# Reshaping a minibinder for a DUF4345 domain-containing protein

The binder covers a largely helical surface of a DUF4345 domain-containing protein from Actinomycetes, where aromatic and aliphatic side chains form a strip with arginines at either end. It is a 74-residue minibinder, and its second helix lies along this strip. All structures and binding outcomes here are computed predictions, not laboratory measurements.

Target sequence: MRRMAQAQGLFNVLGGVWPLVSIRTFEAVYGPKTDRWLVYTVGGLLTAVGSAQLLSRDPAQLRVARALGVGTAATLLTIDLVYVPKGRISRMYLQDAACEIAWLAGWAWTSPRR

Starting binder: SLEEAREKAFRIIRESFLTGLARLDEALEKDAKGEISDEEADDRVGDAILQITFSMLTGRIVVAIVKVLRADEQ

A model of the two together, with the target as the first chain:
Amino acid sequence: MRRMAQAQGLFNVLGGVWPLVSIRTFEAVYGPKTDRWLVYTVGGLLTAVGSAQLLSRDPAQLRVARALGVGTAATLLTIDLVYVPKGRISRMYLQDAACEIAWLAGWAWTSPRR
Amino acid sequence: SLEEAREKAFRIIRESFLTGLARLDEALEKDAKGEISDEEADDRVGDAILQITFSMLTGRIVVAIVKVLRADEQ
């Protein structure tokens, strides 16, 4: 559980920081963004979630880190699966969908074992 | 050249991705056989998923860098 939270936390921080550091490279993959301020907002929030996961150590903190991890992964996966088929966002978001499925599966696999 | 660098980068990324899949498979197999503890299995699965997802993220970043460099040079 602790290693899963650390691993996903790092993934979330890297993904969140990406558009904050270079919106140009982010848009090169995911397409131009009409409202860059929303991209920055989401990036900042994802970084905060990932940082909280990285800081989690005791069992109560790790339960919160899991809730954050499942919640963010489910949200991002849902957005990817809804809007890529509508043509509203780049097909490159399907790679993110694959990543988020992996995290949800990892959390589900660890759930019954504690 | 840029194209050679891109091809080398994707080759490395592909190897990392496949290694991550192999690590995941090995961890699940050893757990099923009882060869590792529940805690060790959880650690190995987390590490493997990180390697798989990081490989995919790195691949996207390489695509982005190549696109930006081509636009700047042309």

Each round modifies the best design so far, initially the starting binder, and is compared with it. All replacements are in the binder.

## Round 1: D42F

Does D42F compromise binding?

Prediction: Yes, severely. Binder Asp42, in the second helix, rests against target Thr110 and forms a salt bridge with target Arg113. Phenylalanine cannot pair with that charge, which may be why the variant has no reliable modelled placement.

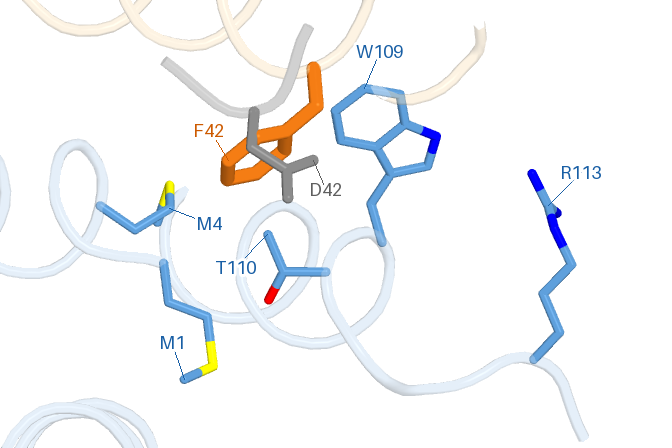
D42F, with the old side chain in gray, the new one in orange, and target residues including Thr110 and Arg113 in blue. These views use one predicted model apiece and draw its polar contacts as dashes; the text follows the consensus of the predictions, so the two can differ.

## Round 2: D47Q

D47Q: keep or toss?

Prediction: Toss; binding worsens greatly. Binder Asp47 forms a salt bridge with target Arg3. Glutamine is polar but neutral, and no convincing complex emerges, suggesting that the charge matters here.

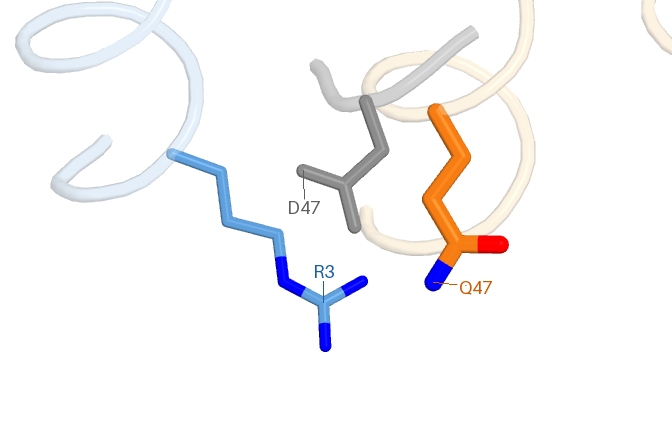
D47Q beside target Arg3.

## Round 3: L28W

Would dropping L28W mean missing a better binder?

Prediction: No; binding declines. Leu28, on the binder's first helix, leans on target Trp109. A bulky indole may not fit there, though the variant's placement is too uncertain to tell.

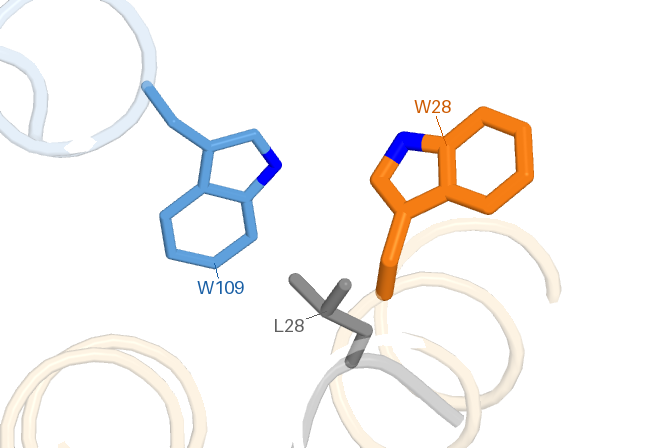
L28W beside target Trp109.

## Round 4: M56Y

Does the M56Y variant bind less or more avidly?

Prediction: Far less avidly. Binder Met56 meets target Cys99 midway along the strip. Tyrosine yields no dependable bound arrangement, perhaps because its rigid ring cannot adapt as methionine does.

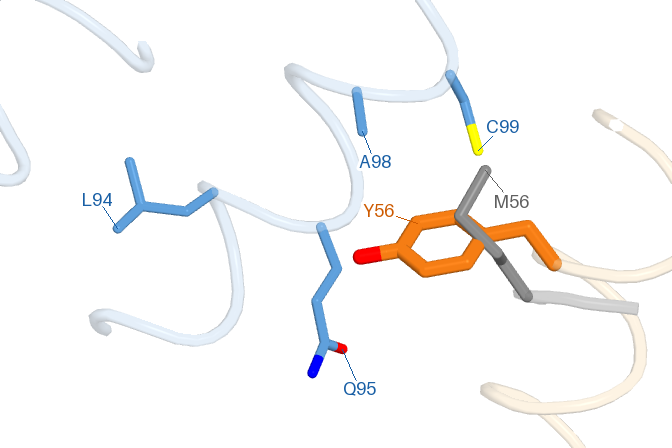
M56Y with target Leu94, Gln95, Ala98 and Cys99.

## Round 5: G46A

Any binding benefit from G46A?

Prediction: Yes, a large one, and G46A is carried forward. Binder Gly46 only grazes target Met4, Ala7 and Trp103, whereas alanine settles against target Arg3 and Met4. Its methyl group probably fills a small gap and may also steady the helix. Elsewhere, binder Val63 and Ala64 gain contact with target Val29, while binder Asp47 loses its packing against target Arg3.

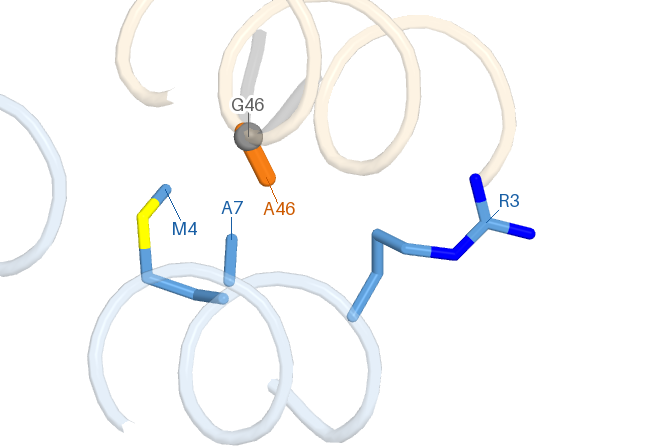
G46A with target Arg3, Met4 and Ala7.

## Round 6: D38E, V45R, A46I, M56T

Do D38E, V45R, A46I and M56T compromise binding relative to the best design so far?

Prediction: Yes, severely. Binder Glu38 touches target Arg114 but lacks aspartate's salt bridge and backbone hydrogen bond to target Arg113. Binder Arg45 still meets target Trp109, yet brings a like charge near Arg114. Binder Ile46 keeps alanine's partners, while Thr56 retains target Cys99 and loses Gln95. Repulsion and lost pairing are plausible causes, but no replacement is isolated.

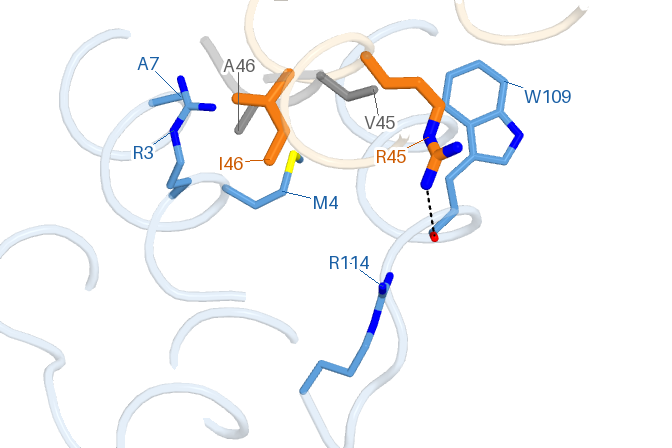
A46I and V45R with target Arg3, Met4, Trp109 and Arg114.

## Round 7: D31S, D43V, A46S, R60A

D31S, D43V, A46S and R60A: keep or toss?

Prediction: Toss; binding worsens. Binder Arg60 lies against target Trp18, Val29, Tyr30 and Gln95 and hydrogen-bonds to Tyr30; alanine reaches only Trp18. Binder Ser31 gives up the salt bridge to target Arg113, while binder Val43 still touches target Arg3. Binder Ser46 adds a hydrogen bond to the backbone of target Met4, apparently too little to offset the losses.

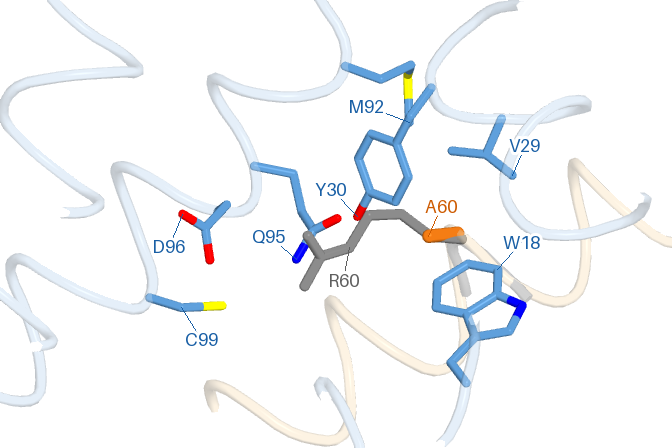
R60A with target Trp18, Val29, Tyr30 and Gln95.

## Round 8: D42Y

Would leaving D42Y off the panel mean missing a better binder?

Prediction: No; binding declines. Binder Tyr42 keeps target Thr110 and adds Trp109, but the salt bridge to target Arg113 disappears, and binder Asp31 loses contact with Trp109. As with phenylalanine, an aromatic ring seems a poor exchange for this charge.

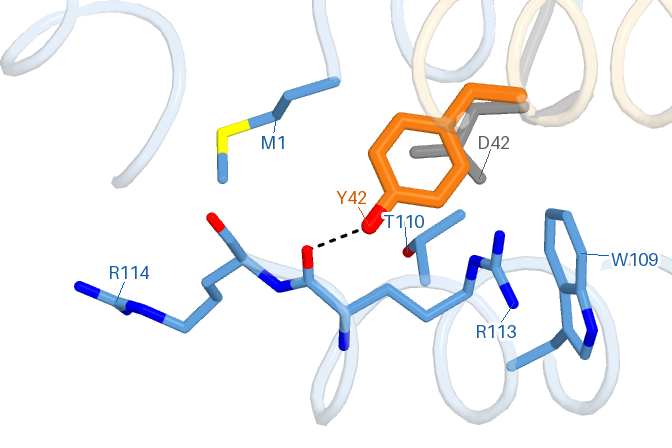
D42Y with target Trp109, Thr110 and Arg113.

## Round 9: R60P

Does the R60P variant bind less or more avidly?

Prediction: Much less avidly. Binder Pro60 touches target Val29, Met92 and Gln95, but loses arginine's contact with target Trp18 and hydrogen bond to Tyr30. Proline also lacks the backbone NH a helix relies on. Distortion could explain distant losses, including the salt bridge from binder Asp31 to target Arg113.

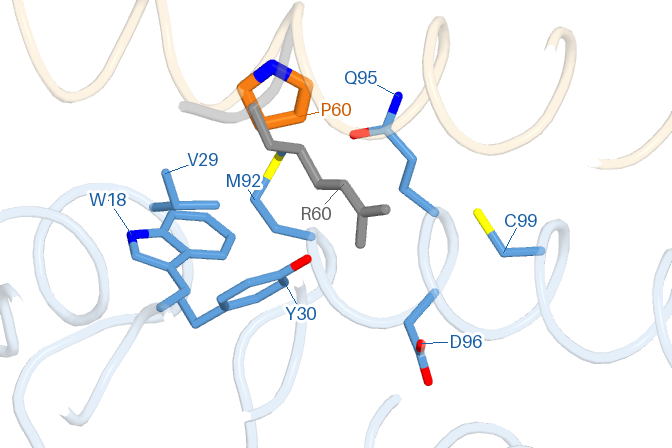
R60P with target Trp18, Val29, Tyr30, Met92 and Gln95.

## Round 10: A46K

Any binding benefit from A46K?

Prediction: None; it is a serious liability. Binder Ala46 sits against target Arg3 and Met4, and with lysine the binder cannot be placed reliably. The new side chain is probably too long, and its positive charge would lie near Arg3.

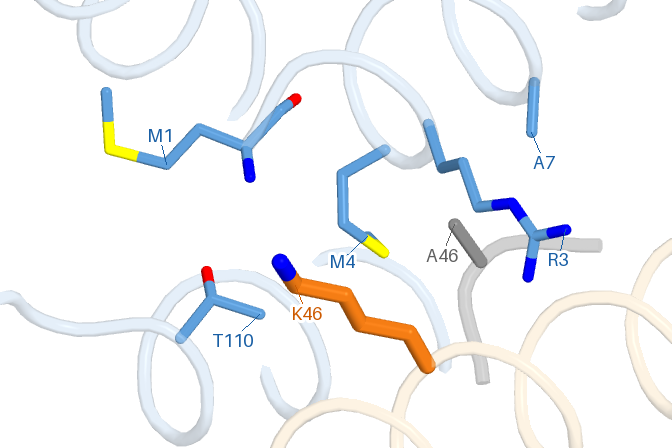
A46K with target Arg3, Met4 and Ala7.

## Round 11: D38Y, V45M, T53L, R60F

Do D38Y, V45M, T53L and R60F compromise binding?

Prediction: Yes, greatly. Beforehand, binder Asp38 pairs with target Arg113, Val45 meets target Trp109, Thr53 nestles among target Phe11, Cys99 and Trp103, and Arg60 hydrogen-bonds to target Tyr30. The variant gives no trustworthy complex, so lost polar bonds cannot be separated from possible crowding.

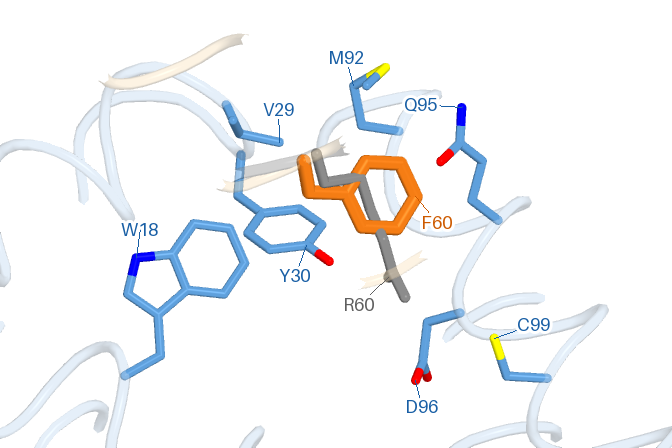
R60F, overlaid on the earlier design's pose, with target Trp18, Tyr30 and Gln95.

## Round 12: A41L, T53I, R60D, I61V

A41L, T53I, R60D and I61V: keep or toss?

Prediction: Toss; binding worsens sharply. Binder Asp60 hydrogen-bonds to target Gln95 but loses arginine's other partners, and the shortened Val61 no longer reaches target Trp18. Binder Leu41 only brushes target Trp109, where alanine sat closely, while Ile53 keeps threonine's contacts. Uncovering Trp18 may contribute, though the replacements are tested only together.

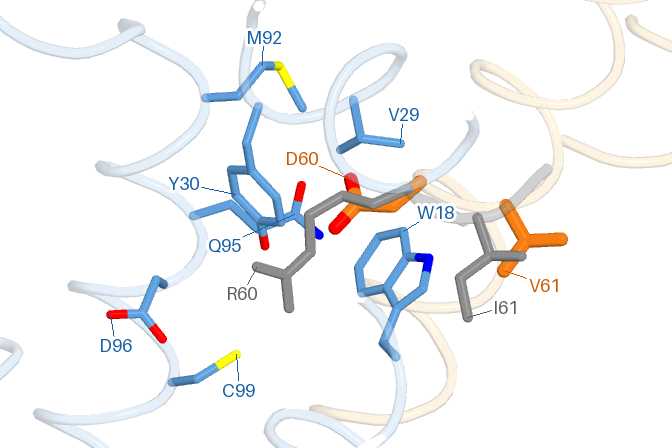
R60D and I61V with target Trp18, Tyr30 and Gln95.

## Round 13: A64K

Would dropping A64K mean missing a better binder?

Prediction: No; binding declines steeply. Binder Ala64 faces target Thr25 and Val29; lysine instead contacts target Ala28, Val29 and Met92. At the far end, binder Asp31 and Asp42 lose their salt bridges to target Arg113, suggesting that the long side chain shifts the whole binder.

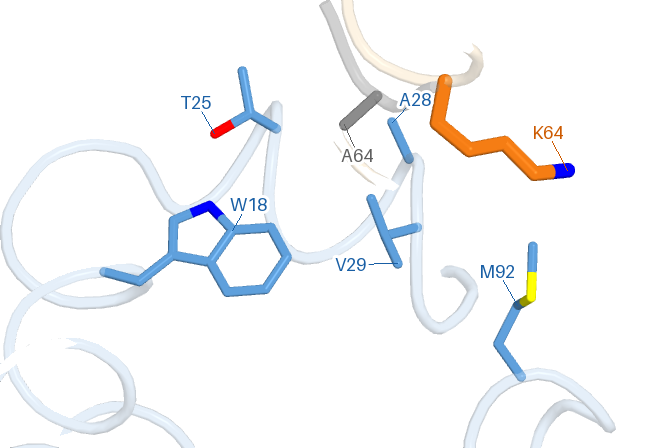
A64K with target Thr25, Ala28, Val29 and Met92.

## Round 14: A64G

Does the A64G variant bind less or more avidly?

Prediction: Far more avidly, and A64G is carried forward. Without alanine's methyl group, binder Gly64 merely skims target Thr25, Ala28 and Val29. Binder Leu57 gains contact with target Gly15, while Arg60 loses its packing against target Tyr30. Glycine usually costs helix stability, but here it may let the helix seat better. The contacts alone do not explain so large a gain.

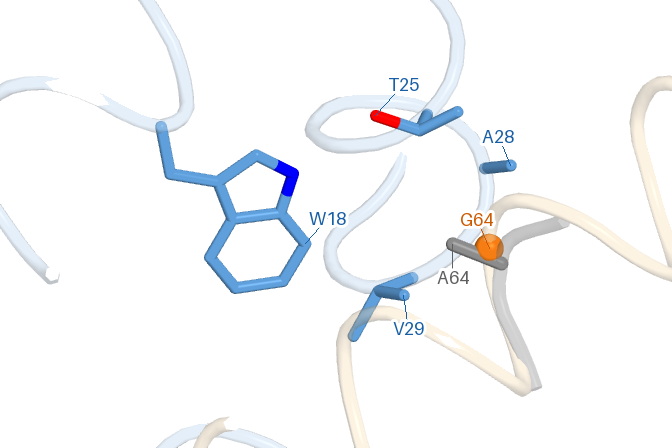
A64G with target Trp18, Thr25, Ala28 and Val29.

## Round 15: D31W, D38Y, A41M, V45F

Any binding benefit from D31W, D38Y, A41M and V45F?

Prediction: None; together they are a major liability. Binder Trp31, Met41 and Phe45 all keep contact with target Trp109, and Tyr38 hydrogen-bonds to the backbone of target Trp109 and Ser111. However, binder positions 31, 38 and 42 lose their salt bridges to target Arg113, and binder Leu28 leaves Trp109. Added bulk apparently cannot substitute for charge pairing.

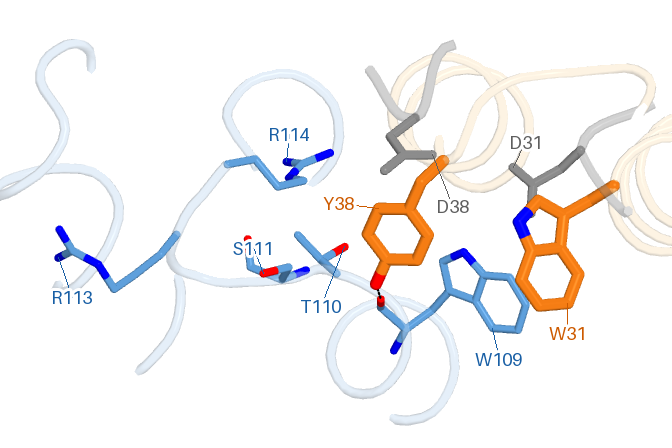
D38Y and D31W with target Trp109, Ser111 and Arg113.

## Round 16: R6A, T58M, V63L, E73A

Do R6A, T58M, V63L and E73A compromise binding?

Prediction: No, they improve it, and all are carried forward. Binder positions 6, 58 and 73 make no lasting target contact before or after. Binder Val63 rests on target Val29, whereas leucine only grazes target Val29 and Met92. The contacts do not explain the gain. All the new residues suit helices, which might help, but none can be credited alone.

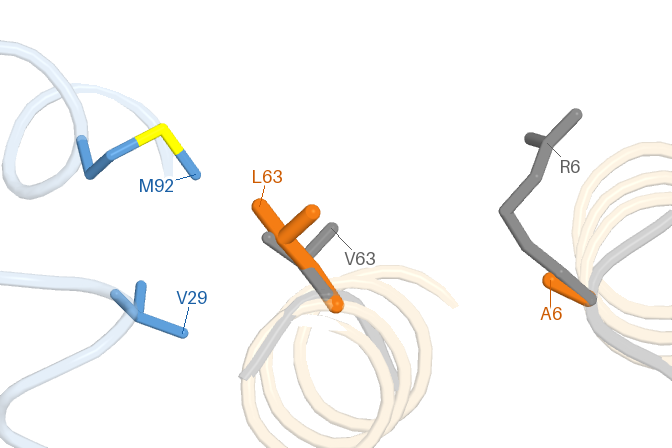
V63L and R6A, with target Val29 and Met92.

## Round 17: D31F, A41I, V45E, G64S

D31F, A41I, V45E and G64S: keep or toss?

Prediction: Toss; binding worsens greatly. Binder Asp31, Ala41 and Val45 gather around target Trp109, with Asp31 now paired to target Arg114. The replacements remove that acid, put bulk and a new charge by the indole, and restore a side chain near target Thr25. Any of these could hurt, and the variant's placement is too doubtful to say which.

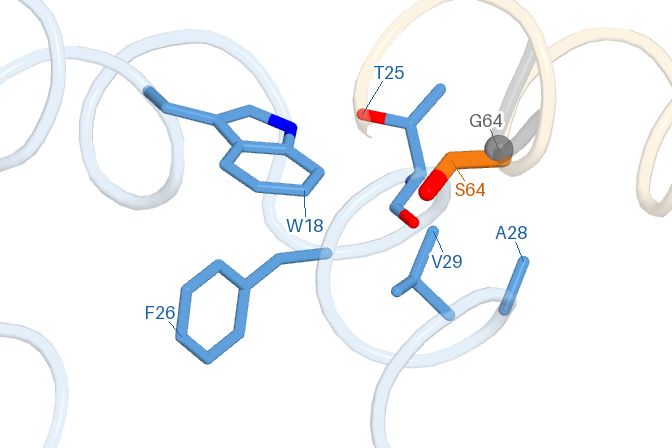
G64S, overlaid on the earlier design's pose, with target Thr25, Ala28 and Val29.

## Round 18: F54V

Would leaving out F54V mean missing a better binder?

Prediction: No, it binds about the same, so Phe54 stays. Both side chains contact target Leu14, and in the variant binder Leu50 also reaches target Leu10. The aromatic ring appears dispensable here.

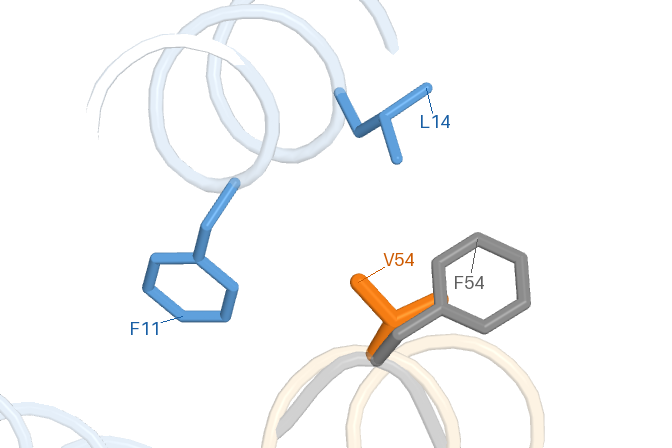
F54V with target Phe11 and Leu14.

## What this target wants from a binder

The best design overall comes from round 16 and carries R6A, G46A, T58M, V63L, A64G and E73A. It is predicted to bind far better than the start, with a confidently modelled interface.

Final sequence: SLEEAAEKAFRIIRESFLTGLARLDEALEKDAKGEISDEEADDRVADAILQITFSMLMGRIVLGIVKVLRADAQ

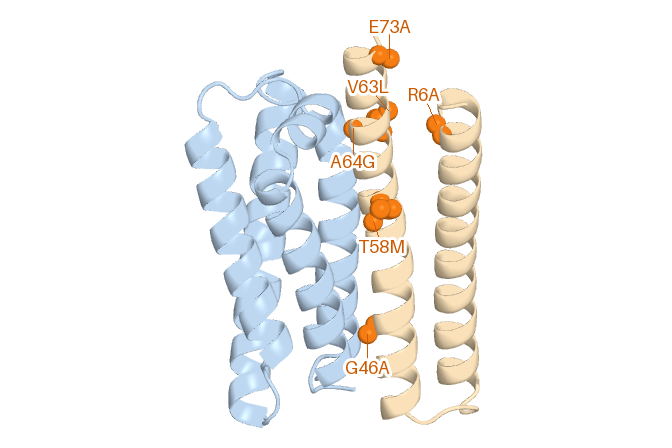
The final complex, with the target in pale blue, the binder in pale orange and side chains that differ from the start as orange spheres.

The predictions favor a mostly nonpolar center, where binder Ile49, Leu50, Thr53, Met56, Leu57 and Ile61 cover the surface around target Phe11, Trp18, Cys99 and Trp103. Binder position 54 accepts phenylalanine or valine. Binder Arg60 supplies both reach and hydrogen bonds, to target Tyr30 and Gln95, while modest aliphatic side chains at binder positions 28, 41 and 45 surround target Trp109.

They also favor acids opposite the target's arginines. Single replacements support binder Asp42, near target Arg113 and Arg114, and binder Asp47, facing target Arg3. Binder Asp31, Asp43 and Asp72 make further modelled salt bridges. The largest predicted gains come from very small residues: alanine at binder position 46 and glycine at 64.

In the binder, the predictions argue against lysine at 46 or 64, proline at 60, tryptophan at 28, tyrosine at 56, and trading salt-bridging aspartates for aromatic rings.